A histidine on a strand of the CRISPR-associated protein Csx16 lay against aromatic side chains of the starting antibody Fv, in a site that also took in a helix and the adjoining loops.

Target: MKTYLITRHPGAVAWFQQQGIQIDQHLPHLNAAQIAPQDKVYGSLPIHLAAQICAIGAEYWHLSLDMPPQLRGQELSATQLNTINARLERFVVTSP

Starting design: VH: EVQLQQSGPELEKPGASVKISCKASGYDFTDYAMNWVKQSNGKSLEWIGNIYPLYGLVSYNQKFKGRATLTVDKSSSTAYMQLKSLTSEDSAVYYCARSKVFNLNLQYWGQGTTLTVSS VL: DIQMTQSPASLSASVGETVTITCRASKNVKNRLAWYQQKQGKSPQLLVYNADKLAEGVPSRFSGSGSGTQFSLKINSLQPEDFGSYYCQHYLFQPHTFGGGTKLEIK

All structures and binding outcomes here were computed, and none was checked by experiment. Numbering runs sequentially along each chain.

At the start, target H26 was met by VH Y52, Y55 and F102, the last also reaching target L5, V13, F16, Q17 and I23. VH L57 rested on target V13 and A14, VH V101 made a backbone hydrogen bond with target Q17, and VL L92 lay against target G20.

## Round 1: CDR-H2

VH Y52L reduced predicted binding. The tyrosine had covered target V13 and hydrogen-bonded to H26, whereas the variant could not be placed reliably. Leucine has neither ring nor hydroxyl, which probably accounted for the loss.

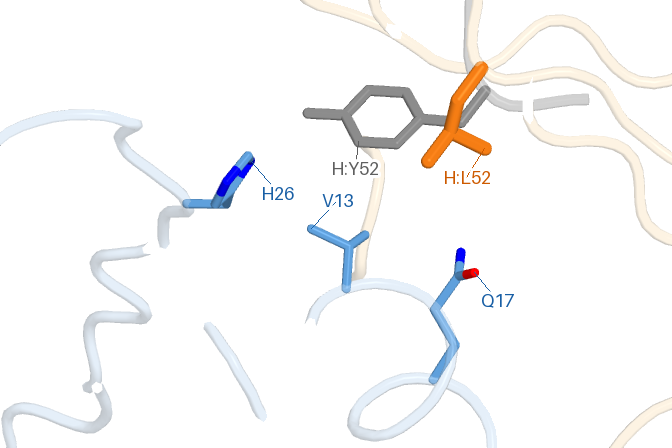
VH Y52L beside target V13, Q17 and H26, with the old side chain gray, the new one orange and target residues blue. Throughout, dashed lines are the polar contacts of just the one model drawn; a bond that most other predictions lack is treated as absent in the text.

## Round 2: CDR-L3

With VL Q94F, predicted affinity rose, and the edit was kept. The glutamine had made no lasting contact, but phenylalanine settled against target Q17. A broad ring likely suited this helix residue, since glutamine offers methylenes and a flat amide to lean on.

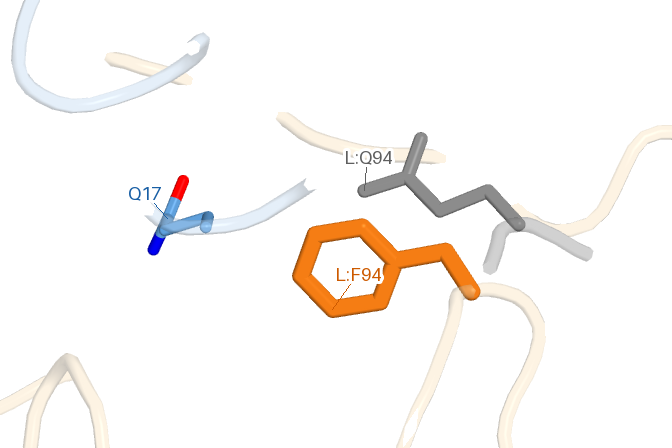
VL Q94F next to target Q17.

## Round 3: CDR-H2

VH Y55F improved predicted binding and was carried forward. The ring held on to target R8, P10 and H26 and added V13, while VL F93 gained contact with target G20. Shedding the hydroxyl may have let the ring sit closer to the nonpolar proline and valine.

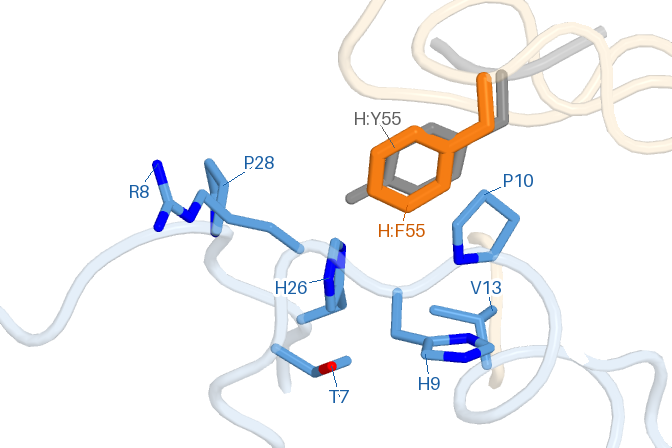
VH Y55F among target R8, P10, V13 and H26.

## Round 4: CDR-H2, H3 and L3

Computed binding went down sharply with VH L54V, F55I and F102T plus VL F94L. No dependable pose emerged. Replacing the rings on target P10, Q17 and the hydrophobic patch around L5, F16 and I23 plausibly stripped away too much packing, though no single edit could be blamed.

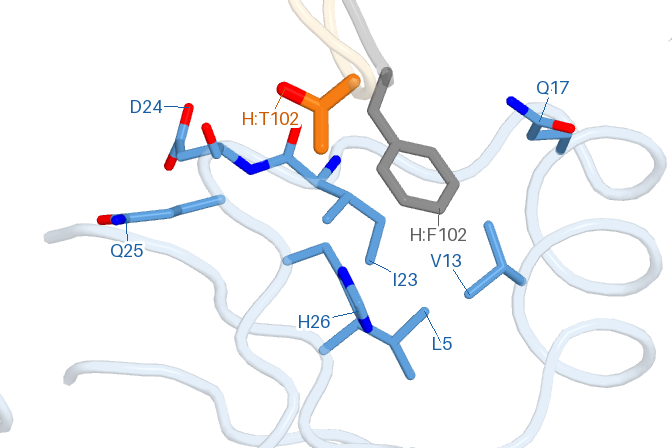
VH F102T, laid onto the earlier design's pose, near target L5, V13, I23 and H26.

## Round 5: CDR-H2 and L3

VH Y52Q, F55M and L57I with VL L92Y had a strongly negative predicted effect. The old VH residues had covered target P10, V13, A14 and H26, and VL L92 had met target G20. Flexible chains may have been poor substitutes for rings, but the new placement was too uncertain to tell.

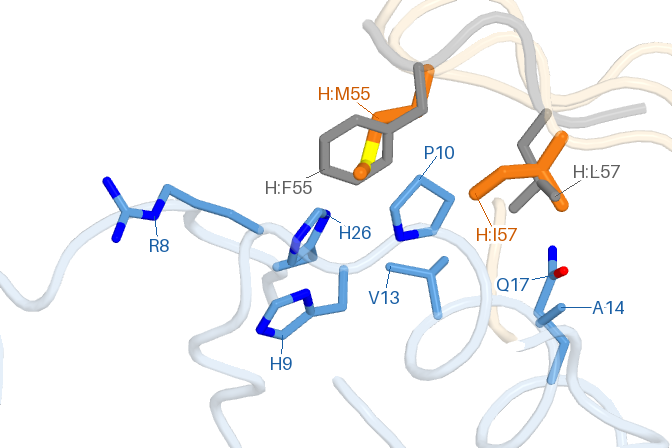
VH F55M and L57I with target P10, V13, A14 and H26.

## Round 6: CDR-L3

Predicted affinity fell with VL L92K. Leucine's packing against target G20 gave way to a hydrogen bond from lysine to that glycine's backbone, and VL K30 lost its own bond there. The edit apparently just exchanged donors while giving up a nonpolar contact.

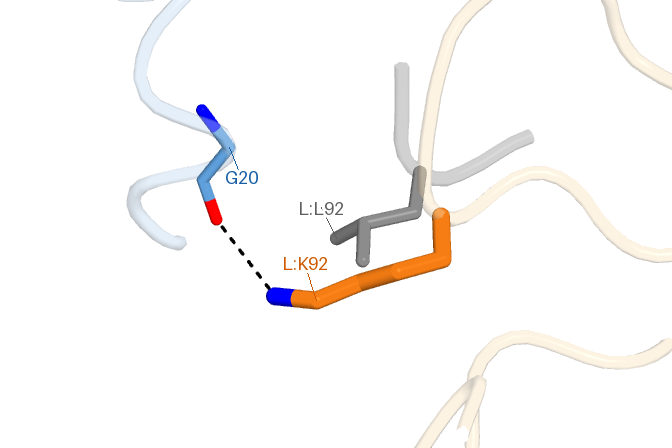
VL L92K beside target G20.

## Round 7: CDR-H2, L1 and L3

VH F55S with VL K30H, L92N and F93H was expected to hurt badly. The edits removed the ring over target P10 and replaced the VL side chains around target Q18 and G20. The variant had no trustworthy pose, so the cost of lost hydrophobic surface could only be inferred.

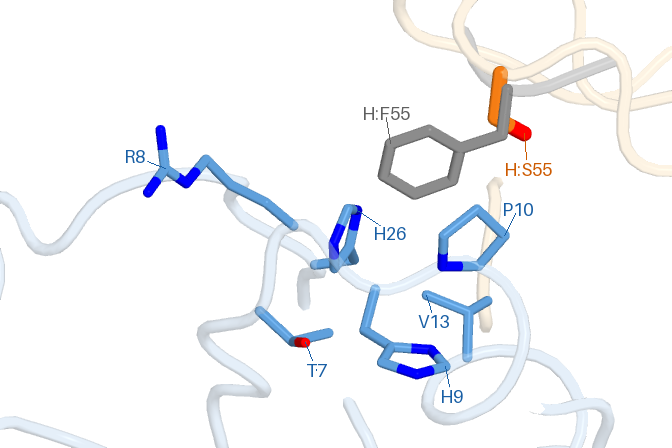
VH F55S, laid onto the earlier design's pose, near target R8, P10, V13 and H26.

## Round 8: CDR-H2 and L3

Combining VH Y52G and S59D with VL F93N and F94H greatly reduced predicted binding. Glycine left no side chain for target V13 and H26, and polar residues replaced the VL rings on target Q17, Q18 and G20. VH S59 had only grazed target Q17. With the variant's pose unresolved, each edit's share remained unknown.

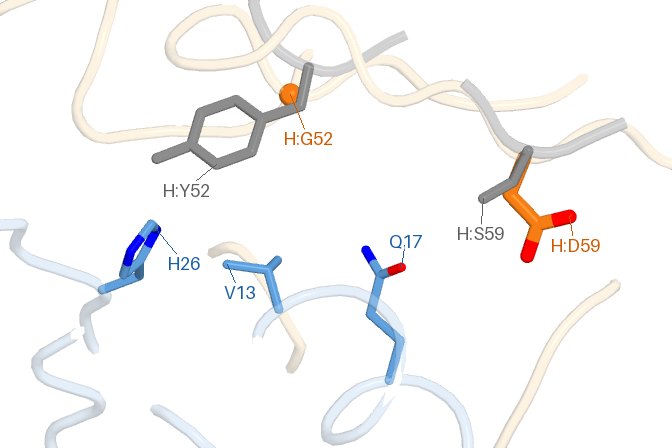
VH Y52G and S59D with target V13, Q17 and H26.

## Round 9: CDR-H3

VH L106F left predicted binding essentially unchanged and was not adopted in this round. Neither side chain engaged the target steadily, consistent with a position outside the interface.

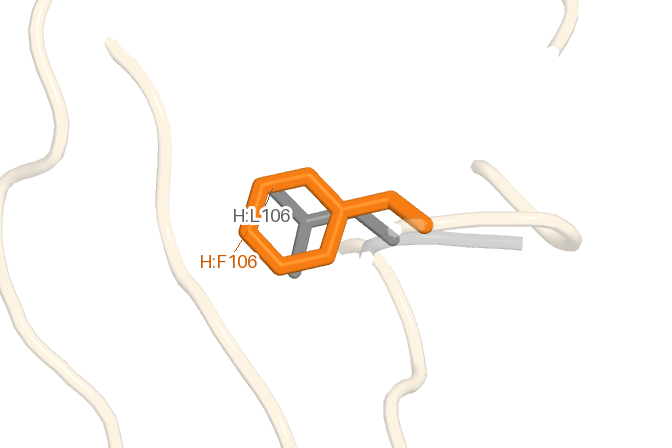
VH L106F, with no target residue close enough to draw.

## Round 10: CDR-H1, H2 and L3

For VH D31S and G56A with VL F93N and F94L, the predicted effect was negative. The VH positions stayed clear of the target. Both edited VL positions let go of it, and VL K30 and L92 also lost target G20, suggesting that the rings had helped hold their neighbors in place.

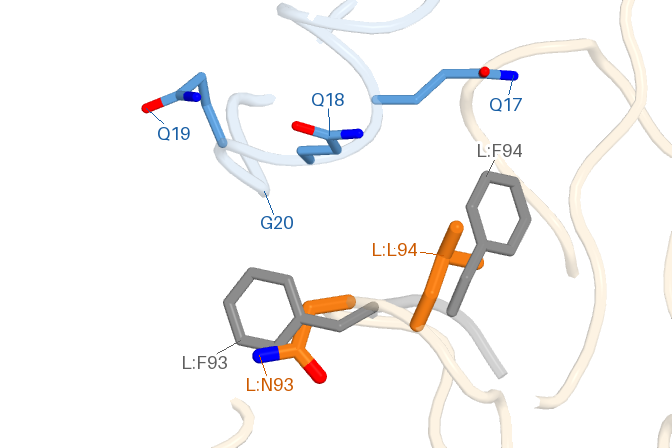
VL F93N and F94L alongside target Q17 to G20.

## Round 11: CDR-H2

VH Y52L, now made on the best design so far, sent computed binding far down. Leucine only brushed target V13 and Q17, and the hydrogen bond to H26 disappeared. VH F55 lost target R8, VH L57 gained target P10, VL L92 left target G20, and VL K30 moved its bond to the backbone of target Q19. The tyrosine thus seemed to position the whole Fv.

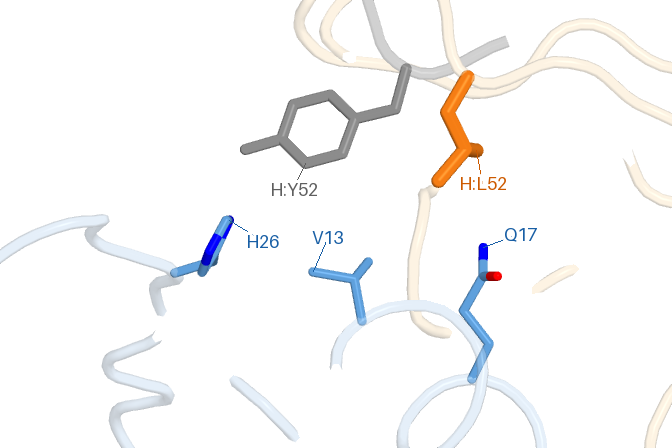
VH Y52L with target V13, Q17 and H26.

## Round 12: CDR-H2, H3 and L3

Predicted affinity fell steeply after VH Y52F and F102H with VL F93W and F94H. Every position kept a ring, yet no reliable pose was found. Possible causes included losing the hydroxyl near target H26 and bringing a polar imidazole to target L5, F16 and I23.

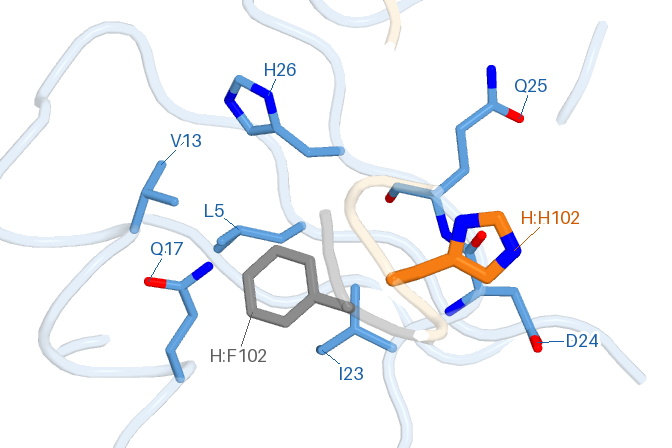
VH F102H, laid onto the earlier design's pose, near target L5, V13, I23 and H26.

## Round 13: CDR-L3

VL L92G, F93V, F94Q and P95S together reduced predicted binding. The valine reached target Q17, but the glutamine merely skimmed Q18, and the glycine and serine had no stable contact. VL K30 also lost its hydrogen bond, so uncovering target G20 probably contributed.

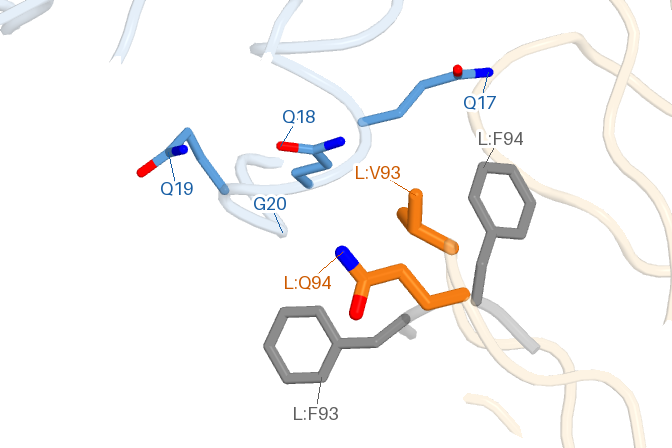
VL F93V and F94Q alongside target Q17 to G20.

## Round 14: CDR-H3, L1 and L3

With VH N103K and L106F plus VL R32S and H96L, computed binding went up, and all four edits were kept. Where asparagine had lacked a partner, VH K103 lay against target D24 and formed a salt bridge. VL S32 retained the arginine's hydrogen bonding to target Q22, and VL N31 joined it. VH F106 and VL L96 had no steady contact. Charge pairing and the added hydrogen bond were plausible explanations, but neither was tested alone.

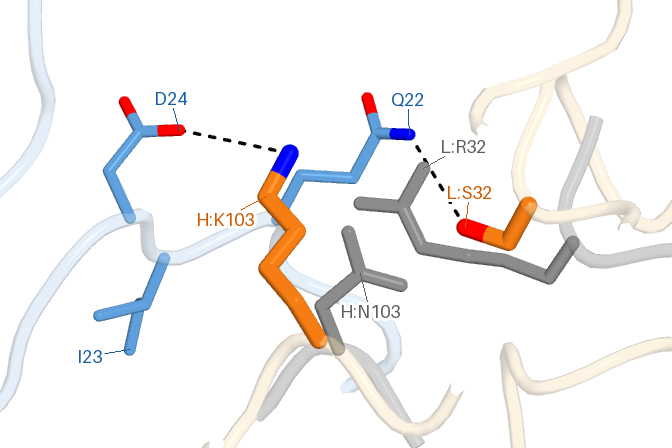
VH N103K and VL R32S with target Q22, I23 and D24.

## Round 15: CDR-H3, L1 and L3

VH N105Y with VL S32Y, F93K and F94L was expected to hurt considerably. VH position 105 stayed off the target, and VL Y32 touched target Q22 without serine's hydrogen bond. VL K93 and L94 disengaged, while VL K30, N31 and L92 lost their contacts too. Much of VL appeared to have released the target.

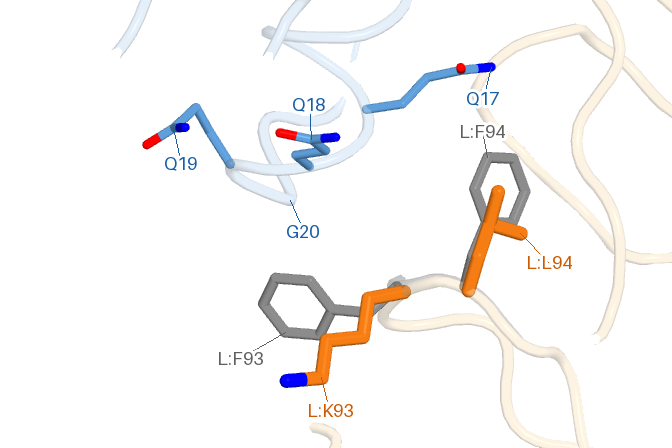
VL F93K and F94L alongside target Q17 to G20.

## Round 16: CDR-H2

VH L54I lowered predicted affinity. Leucine had lightly touched target H26 and P28, and isoleucine sat more firmly on P28. These contacts did not explain the decline.

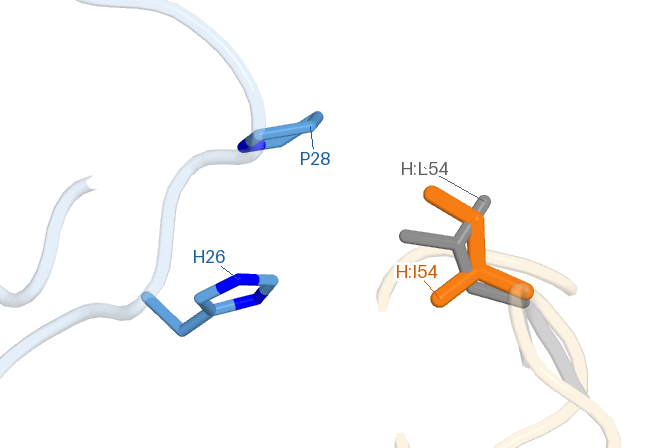
VH L54I near target H26 and P28.

## The resulting design

The best design came from round 14 and carried VH Y55F, N103K and L106F with VL R32S, Q94F and H96L. Its predicted binding was far better than at the start, with moderate confidence in the modelled interface.

Final design: VH: EVQLQQSGPELEKPGASVKISCKASGYDFTDYAMNWVKQSNGKSLEWIGNIYPLFGLVSYNQKFKGRATLTVDKSSSTAYMQLKSLTSEDSAVYYCARSKVFKLNFQYWGQGTTLTVSS VL: DIQMTQSPASLSASVGETVTITCRASKNVKNSLAWYQQKQGKSPQLLVYNADKLAEGVPSRFSGSGSGTQFSLKINSLQPEDFGSYYCQHYLFFPLTFGGGTKLEIK

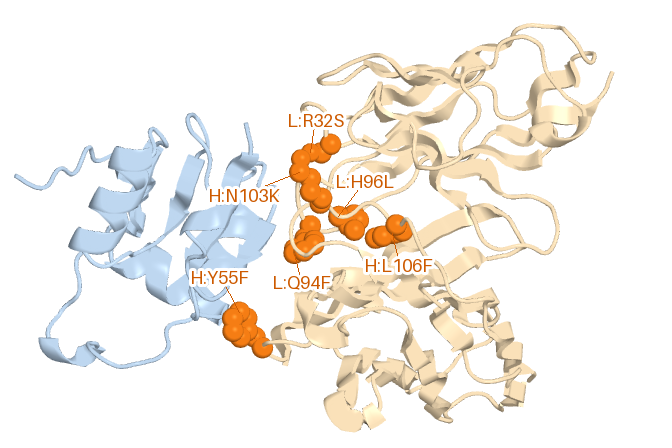
The final complex, with the target pale blue, the binder pale orange and side chains that differ from the start as orange spheres.

The predictions favored an aromatic core in VH: tyrosine at 52 bonding to target H26, phenylalanine at 55 over target P10 and V13, and phenylalanine at 102 on target L5, F16 and I23, although 102 was only varied alongside other edits. In VL, they favored phenylalanine at 94 against target Q17, and hydrophobic L92 and F93 around target G20, with VL K30 bonding to its backbone. On joint evidence only, they also favored lysine at VH 103 facing target D24 and a small polar residue at VL 32 facing target Q22. The changes to avoid were removing the VH 52 tyrosine, putting isoleucine at VH 54, and making the hydrophobic contact residues of CDR-L3 smaller or more polar.